Sequence changes in a minibinder directed at PTS sugar transporter subunit IIA

The target is PTS sugar transporter subunit IIA from Gammaproteobacteria.

Target sequence: MIAFEDIFNKERIACINRVSSKKRALEELSKLFTRGDSALAEHEVFNSFCDRERLGGTGLGHGVAIPHGRLPGLEGASCALIKLNEGVDYDVADNQPVDLICGLVVPEQYTDEHLVILSALAEMFSDTSMCARLRAARSSQKIHDLLVTWRPEDRRAAM

Starting binder sequence: MTVEEREIEELERMFERAEEANDFLAAAEGILLYSVDLAQHSNLDVKEDRERLKELKKRVAKGEDPRKNAEEALEVYKRLVKRKLAQ

This is the structural model for those sequences.
């Protein structure tokens, strides 16, 4: 299991009241990846997410989306998370607005890291109790604490 | 059209776009992400499906034969949908 402490930084976590569109959500998410590390340009992150979205949307349903992409020049995976108080229309098949948006960027050469992390994120976001705690959190620090202490191995399959 | 039927159509379009873009690795990863989410949210804990997903994740991670892996990922997803609808 990838340790979320290693890929999430509280500087890349934001609580936002609302955004006007999916595109705006991806722009705000891309901005988070430039915090604490000036090697990434916002437009490169945004373009990577948009290129992936053209293949097919990254909304999972249940209010969750995991935009992702590959970028040159990275040494390791990085995540960012936005929690919206009001969900945004994300063209998801279940028509539920998305209020948990977790971005993932990985180095271009490291294919196995990408899928391991994506699978771990999907597993976490399938935990309804965890999502409820994330949605109730009022600060990026609280969200970070929840992310780094979540443990899939102890989770019951009770959903 | 049900949500599940829409998701299958979206994943079939993803496969087609991967063919046009020659990017079956991204398609395999995306379809597997949807399969993991469906299995977890629908409590589809069938040992055979879990073992197939685990093996498929390993092949995709190695980058081997990405078109075939994307095809298999789509078949696993369709099978999970069938199991969900049978509940």
């Amino acid at each position: 299991m990838i340790a979320f402490e290693d890929i999430f930084n509280k500087e890349r976590i934001a609580c936002i009241n609302r955004v006007s569109s999916k595109k705006r959500a991806l722009e705000e998410l891309s901005k988070l990846f430039t915090r604490g590390d000036s090697a990434l340009a916002e437009h490169e992150v945004f373009n990577s997410f948009c290129d992936r979205e053209r293949l097919g949307g990254t909304g999972l349903g249940h209010g969750v989306a995991i935009p992702h992409g590959r970028l040159p020049g990275l040494e390791g995976a990085s995540c960012a998370l936005i929690k919206l108080n009001e969900g945004v229309d994300y063209d998801v098949a279940d028509n539920q607005p998305v209020d948990l948006i977790c971005g993932l960027v990985v180095p271009e050469q490291y294919t196995d890291e990408h899928l391991v992390i994506l699978s771990a994120l999907a597993e976490m976001f399938s935990d309804t109790s965890m999502c409820a705690r994330l949605r109730a959190a009022r600060s990026s620090q609280k969200i970070h604490d929840l992310l780094v202490t979540w443990r899939p191995e102890d989770r019951r399959a009770a959903m | 059209m049900t949500v599940e039927e829409r998701e299958i159509e979206e994943l079939e379009r993803m496969f087609e776009r991967a063919e046009e873009a020659n990017d079956f690795l991204a398609a395999a990863e995306g379809i597997l992400l949807y399969s993991v989410d469906l299995a977890q949210h629908s409590n589809l804990d069938v040992k055979e499906d879990r073992e197939r997903l685990k093996e498929l994740k390993k092949r995709v991670a190695k980058g081997e034969d990405p078109r075939k892996n994307a095809e298999e990922a789509l078949e696993v997803y369709k099978r999970l949908v069938k199991r969900k609808l049978a509940q």

All structures here are modeled rather than measured, so each effect on binding is a prediction.

1. Predicted affinity for the target after M14K is reduced. Met14, in the binder's first helix, rests against target Leu55 and Gly56, whereas the lysine variant cannot be placed reliably on the target. A charged side chain plausibly suits this nonpolar contact less well than methionine does. The starting design remains the parent sequence.

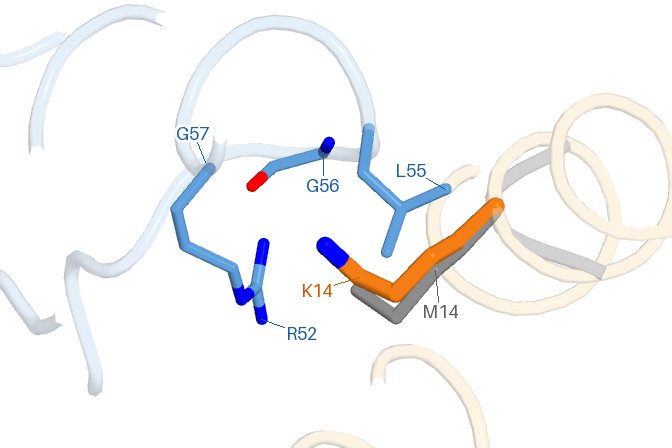
M14K, overlaid on the earlier pose, near target Leu55 and Gly56, with the old side chain gray, the new one orange and target residues blue. These views use one predicted model apiece and draw its polar contacts as dashes; a bond that most other predictions lack is treated as absent in the text.

2. The modeled complex suggests that E29A loosens binding relative to the parent sequence. Glu29, in the binder's second helix, forms a salt bridge with target Arg70 and both hydrogen-bonds to and lies against target His114. Alanine can supply neither polar interaction, and the variant's binding position is uncertain. Glutamate is retained.

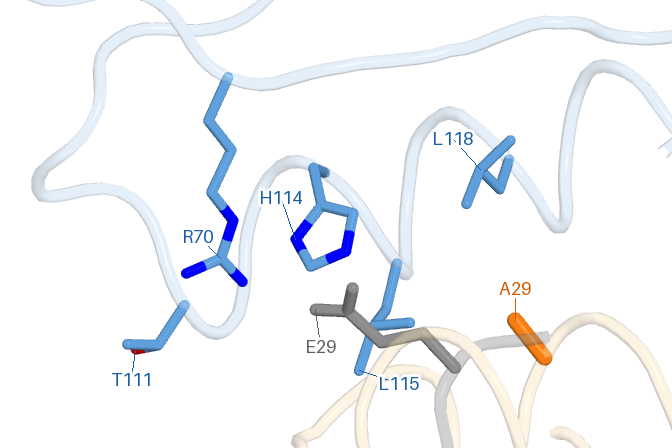
E29A with target Arg70, His114 and Leu115.

3. A26G is predicted to strengthen binding greatly, and the variant becomes the parent sequence. Ala26, in the binder's second helix, only grazes target Leu55, and glycine makes similarly marginal contact with target Arg52 and Leu55. Removing the methyl group may let the helix settle more comfortably, but these contacts do not explain so large an effect.

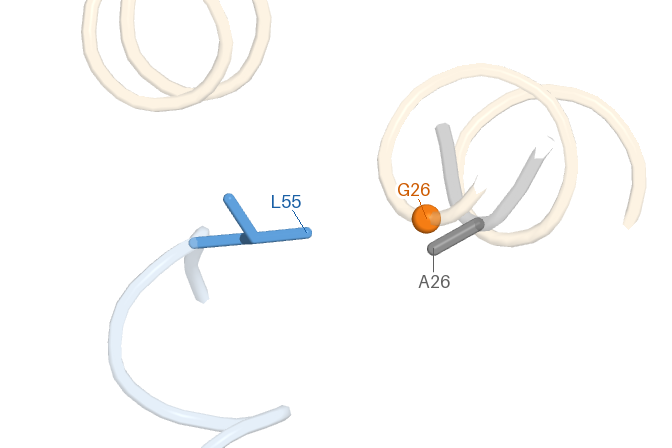
A26G beside target Leu55.

4. The V3Y variant is expected to bind far more loosely than the parent sequence. Val3, near the start of the binder's first helix, sits against target loop residues Ala93 and Asp94. Tyrosine keeps only the Asp94 contact, and the binder shifts on the target, perhaps because the large ring is hard to accommodate. The substitution is discarded.

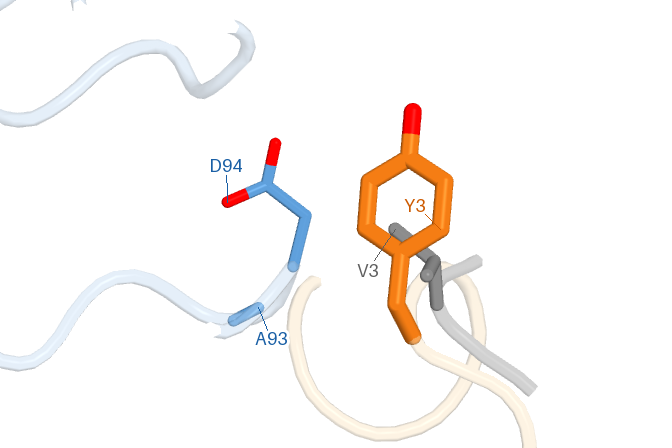
V3Y with target Ala93 and Asp94.

5. In the computed complex, the Q40V variant binds far more favorably than the parent sequence and replaces it. Gln40, in the binder's second helix, has a backbone hydrogen bond with target Arg155; valine instead packs against target Glu123, Ser126 and Arg155. Binder Val36 also gains contact with target Ala122, and binder Asp37 packs against target His62 and hydrogen-bonds to target Ser126, although binder Val3 loses target Ala93. The compact side chain may allow this stretch of helix to sit closer.

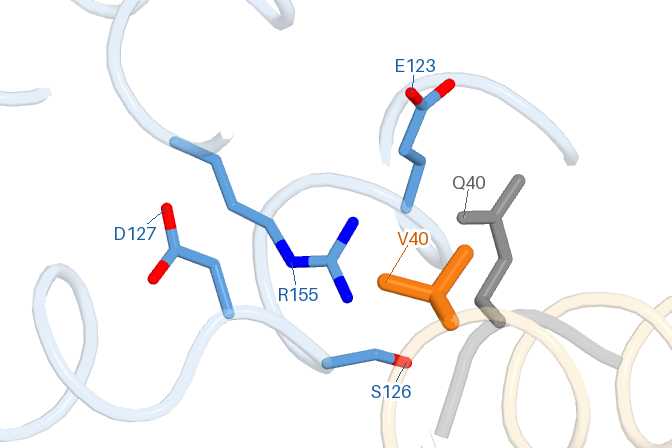
Q40V with target Glu123, Ser126 and Arg155.

6. The predicted outcome of E7A/D37F is a more stable complex, and both substitutions are carried forward. In the binder's first helix, Ala7 keeps only a trace of the contact Glu7 makes with target Ala93. In the second, Phe37 gives up the hydrogen bonds of Asp37 to target His62 and Ser126 but packs against target Leu60, Gly61, His62, Ala122, Phe125 and Ser126. Binder His41 exchanges a hydrogen bond to the target's Ser126 backbone for packing against Ser126 and Thr128. An aromatic ring suits this largely nonpolar patch, but the round cannot separate the two substitutions.

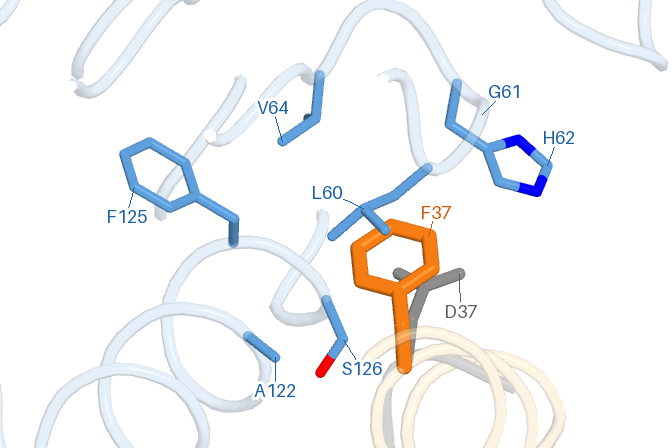
D37F among target Leu60, His62, Ala122, Phe125 and Ser126.

7. Predicted affinity after Y34F/R50E is essentially unchanged, so the parent sequence stands. Tyr34, in the binder's second helix, hydrogen-bonds to the backbone of target Gly57 and Gly59. Phenylalanine loses these bonds while still lying against target Gly59 and Leu60. Binder position 50, in the third helix, makes no lasting target contact with either charge. Unless the substitutions offset each other, the tyrosine hydroxyl contributes little.

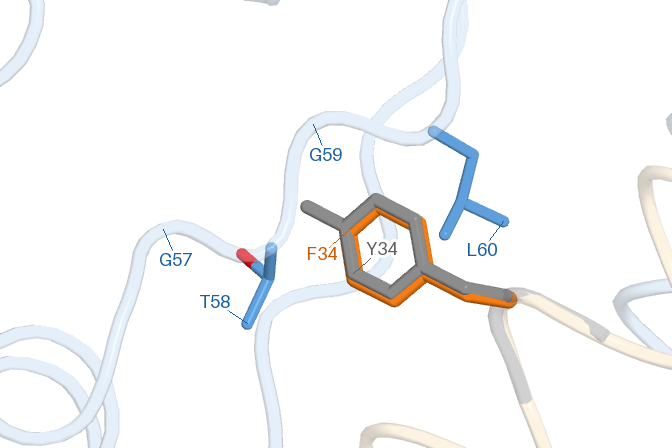
Y34F beside the target loop from Gly57 to Leu60.

8. The model suggests that N22G does not appreciably change binding relative to the parent sequence. The position lies in a binder loop, where neither asparagine nor glycine engages the target consistently. Binder Val3 and Arg6 both cease to pack against target Ala93, which suggests that this packing is of minor importance. Asparagine stays.

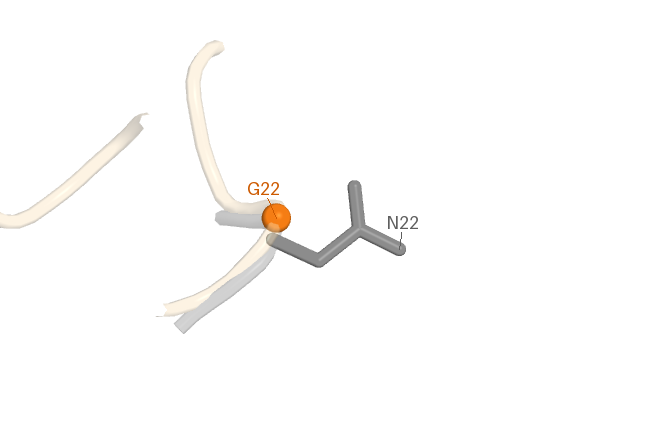
N22G, with no target residue close enough to be drawn.

9. V3E is predicted to leave binding about the same and is not adopted. Glutamate loses the contact of binder Val3 with target Ala93 and keeps that with target Asp94, bringing two negative charges close together. The lack of an apparent penalty, set beside round 4, suggests that this position tolerates a flexible acid better than a bulky ring.

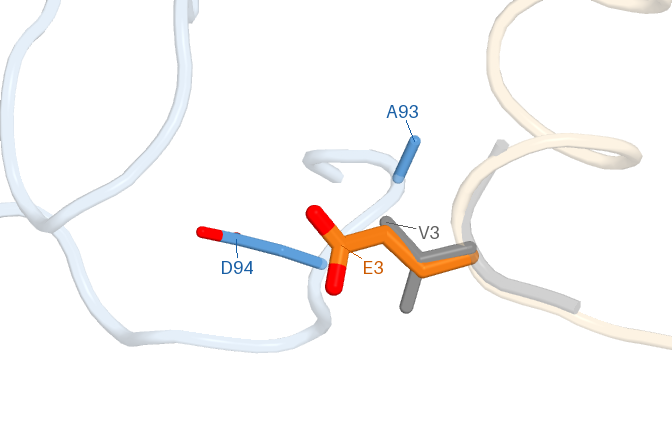
V3E with target Ala93 and Asp94.

10. The R17Y variant likely binds more loosely than the parent sequence, according to the model, and is set aside. Arg17, in the binder's first helix, lies against target Leu55 and hydrogen-bonds to its backbone. Tyrosine preserves the packing without the bond. This round alone cannot distinguish the loss of that bond from a poor fit of the rigid ring.

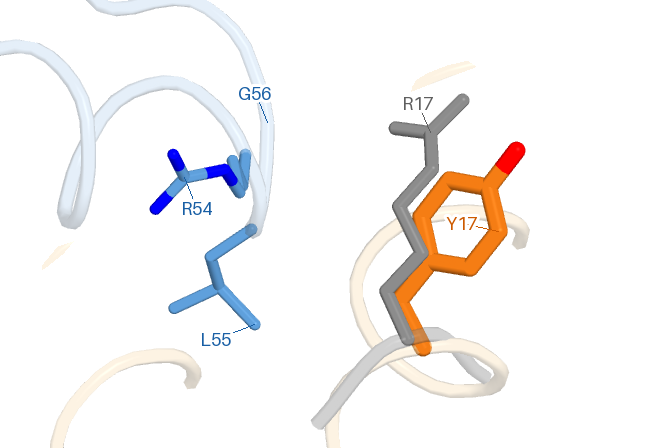
R17Y near target Arg54, Leu55 and Gly56.

11. In the modeled complex, the L33N/Y34F variant binds about as favorably as the parent sequence, which is kept. Leu33, in the binder's second helix, touches target Leu60, Leu118 and Ala122, while asparagine reaches only Leu118. Binder Phe34 again retains its packing without the hydrogen bonds to the target loop. A polar residue would ordinarily be costly among such hydrophobic neighbors, and the contacts do not explain the tolerance.

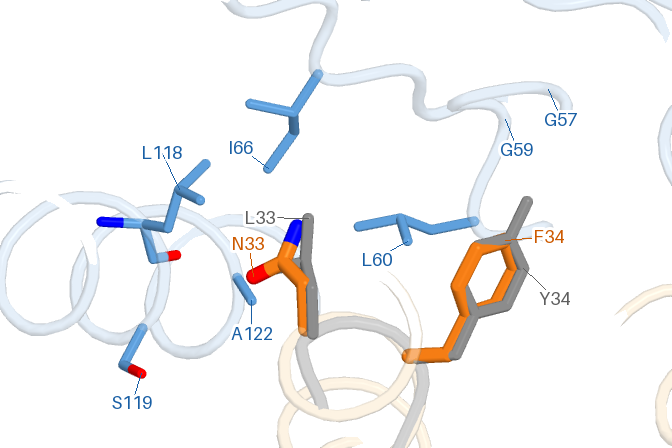
L33N/Y34F with target Gly59, Leu60, Leu118 and Ala122.

12. The computed outcome of R6Q/E29R is a greatly destabilized complex, and neither substitution is retained. Binder Gln6 loses the packing and backbone hydrogen bond that Arg6 makes with target Ala93. Binder Arg29 forfeits the salt bridge to target Arg70 and merely brushes target Ser119. The binder moves, also shedding packing against target Ala93, Leu55 and Gly59. Repulsion from target Arg70 is a plausible cause, although R6Q may contribute.

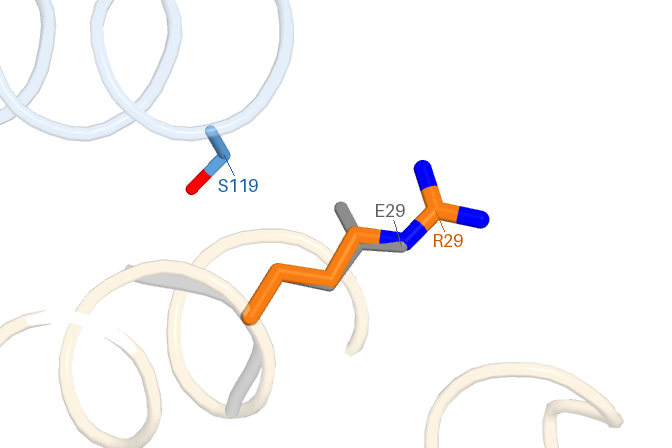
E29R near target Ser119, with the old binder overlaid on the new pose.

13. Predicted affinity after Y34L is much the same, and tyrosine remains. Leucine keeps the contact with target Leu60 but loses the packing against target Gly59 and both hydrogen bonds to the loop backbone. Binder Leu32 also parts from target Leu115. Together with the phenylalanine variants, this suggests that a hydrophobic side chain against target Leu60 suffices at binder position 34.

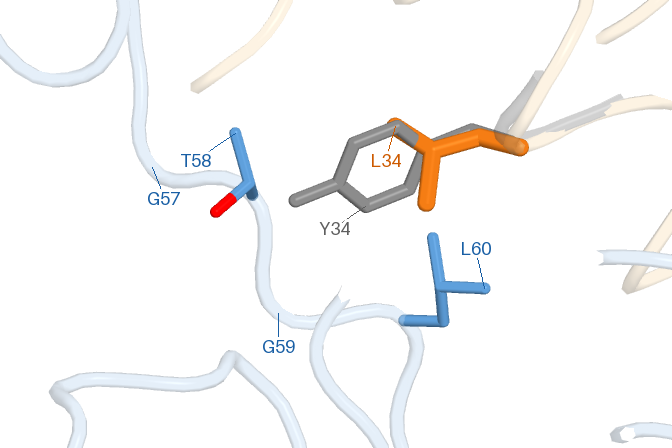
Y34L with target Gly57, Gly59 and Leu60.

14. The model suggests that E29P loosens binding greatly relative to the parent sequence, and it is rejected. Proline removes the salt bridge between binder Glu29 and target Arg70, and no dependable placement of the binder emerges. Because proline lacks a backbone amide hydrogen, it may also distort the binder's second helix.

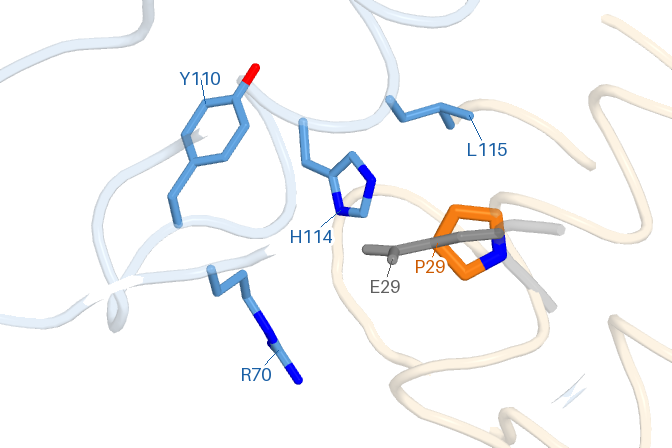
E29P near target Arg70, Tyr110 and His114.

15. R13L/E29D is predicted to weaken binding greatly and is not carried forward. Binder position 13, in the first helix, has no persistent target contact before or after. Binder Asp29 keeps the salt bridge to target Arg70 and touches target Leu118, while binder Arg50 gains a hydrogen bond to target Ser119 and a salt bridge to target Glu123. However, binder Tyr34, Val60 and Ala61 lose their packing against target Gly59, Leu115 and Asp112, respectively. The shorter acid may reach its partner at the expense of other contacts, though an effect of R13L cannot be excluded.

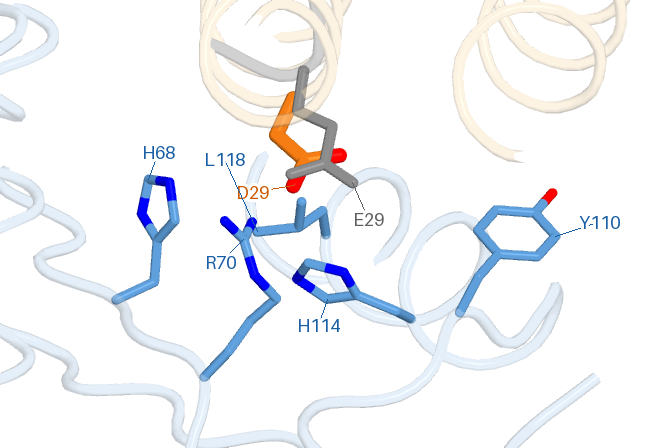
E29D with target His68, Arg70 and Leu118.

16. The Y34L/V40Q variant is expected to bind on par with the parent sequence, which stays in place. Binder Leu34 again touches only target Leu60. The restored binder Gln40 packs against target Glu123 and regains the backbone hydrogen bond with target Arg155, giving up valine's packing against Ser126 and Arg155. Since Y34L alone is neutral, the advantage of valine in round 5 appears to depend on context, perhaps fading once binder Phe37 occupies the adjacent surface.

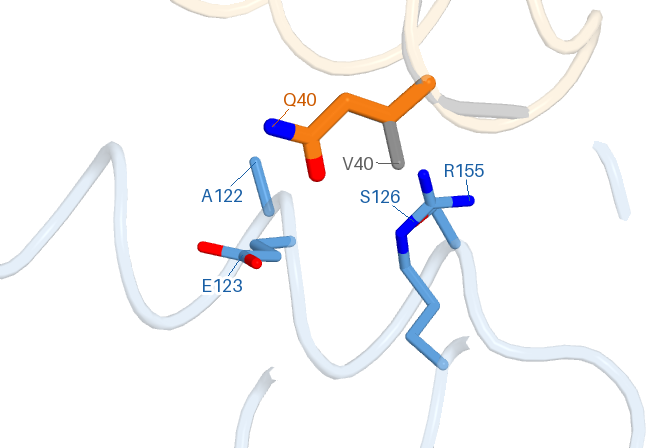
V40Q with target Glu123, Ser126 and Arg155.

17. In the computed complex, the F37I variant binds far less favorably than the parent sequence, so phenylalanine is kept. Isoleucine reaches target Leu60 and Ala122 but loses target Gly61, His62, Phe125 and Ser126. Binder Val3, Tyr34 and His41 also lose contact with target Ala93, Gly59 and Thr128, respectively. Hydrophobicity alone seems insufficient here, and the breadth of the aromatic ring probably matters.

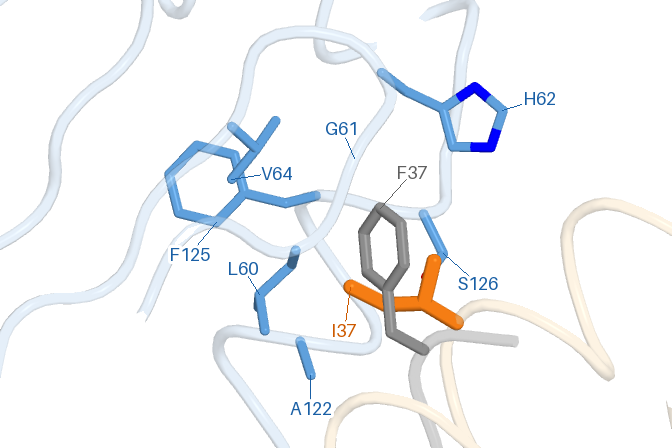
F37I among target Leu60, His62, Ala122 and Phe125.

18. The predicted outcome of R17A is a complex of about the same stability, and the substitution is not adopted. Binder Ala17 still touches target Leu55 without the backbone hydrogen bond, and binder Val3 loses target Ala93. As alanine and tyrosine both lack that bond, the penalty in round 10 more likely reflects the shape of the ring.

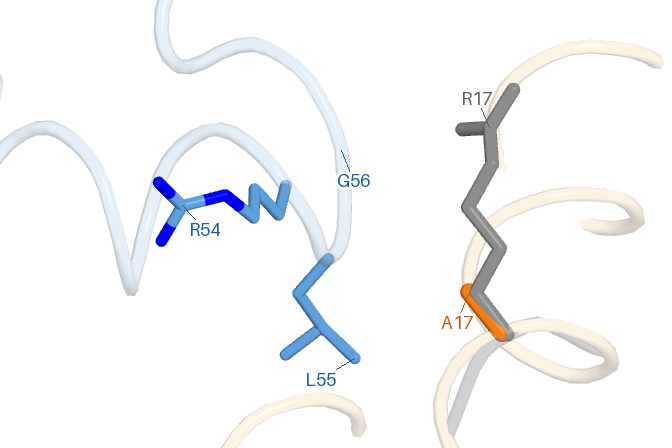
R17A near target Arg54, Leu55 and Gly56.

The best design overall is the parent sequence established in round 6, carrying E7A/A26G/D37F/Q40V. It is predicted to bind far better than the starting design, with a confidently modeled interface.

Final binder sequence: MTVEERAIEELERMFERAEEANDFLGAAEGILLYSVFLAVHSNLDVKEDRERLKELKKRVAKGEDPRKNAEEALEVYKRLVKRKLAQ

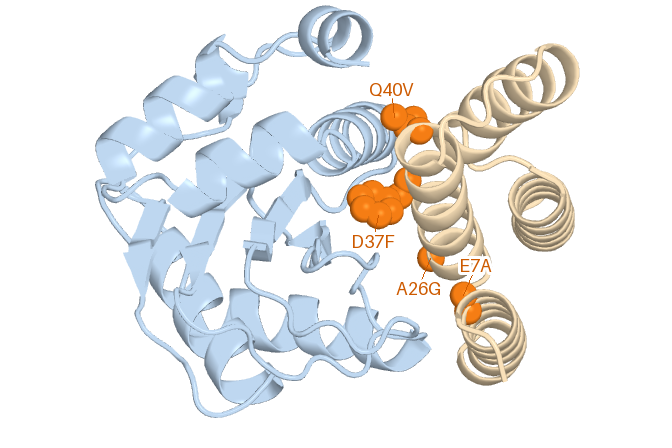
The final complex, with the target pale blue, the binder pale orange and side chains that differ from the start as orange spheres.

The predictions favor a binder whose second helix carries the interface through two main positions. At binder position 37 they favor phenylalanine, spanning the target patch around Leu60, His62, Ala122 and Phe125. At binder position 29 they favor glutamate opposite target Arg70; every variant replacing it fares worse, although arginine and aspartate appear only alongside other substitutions. They also prefer glycine to alanine at binder position 26 and methionine to lysine at 14, against target Leu55 and Gly56. Valine at binder position 40 helps while position 37 is aspartate, but glutamine appears comparable in the later background.

The models are more permissive at binder position 34, where tyrosine, phenylalanine and leucine all cover target Leu60, and they seem to require neither its hydrogen bonds nor that of binder Arg17. On the binder, they argue against tyrosine at positions 3 and 17, lysine at 14, isoleucine at 37, and removing, reversing or shortening the acidic side chain at 29.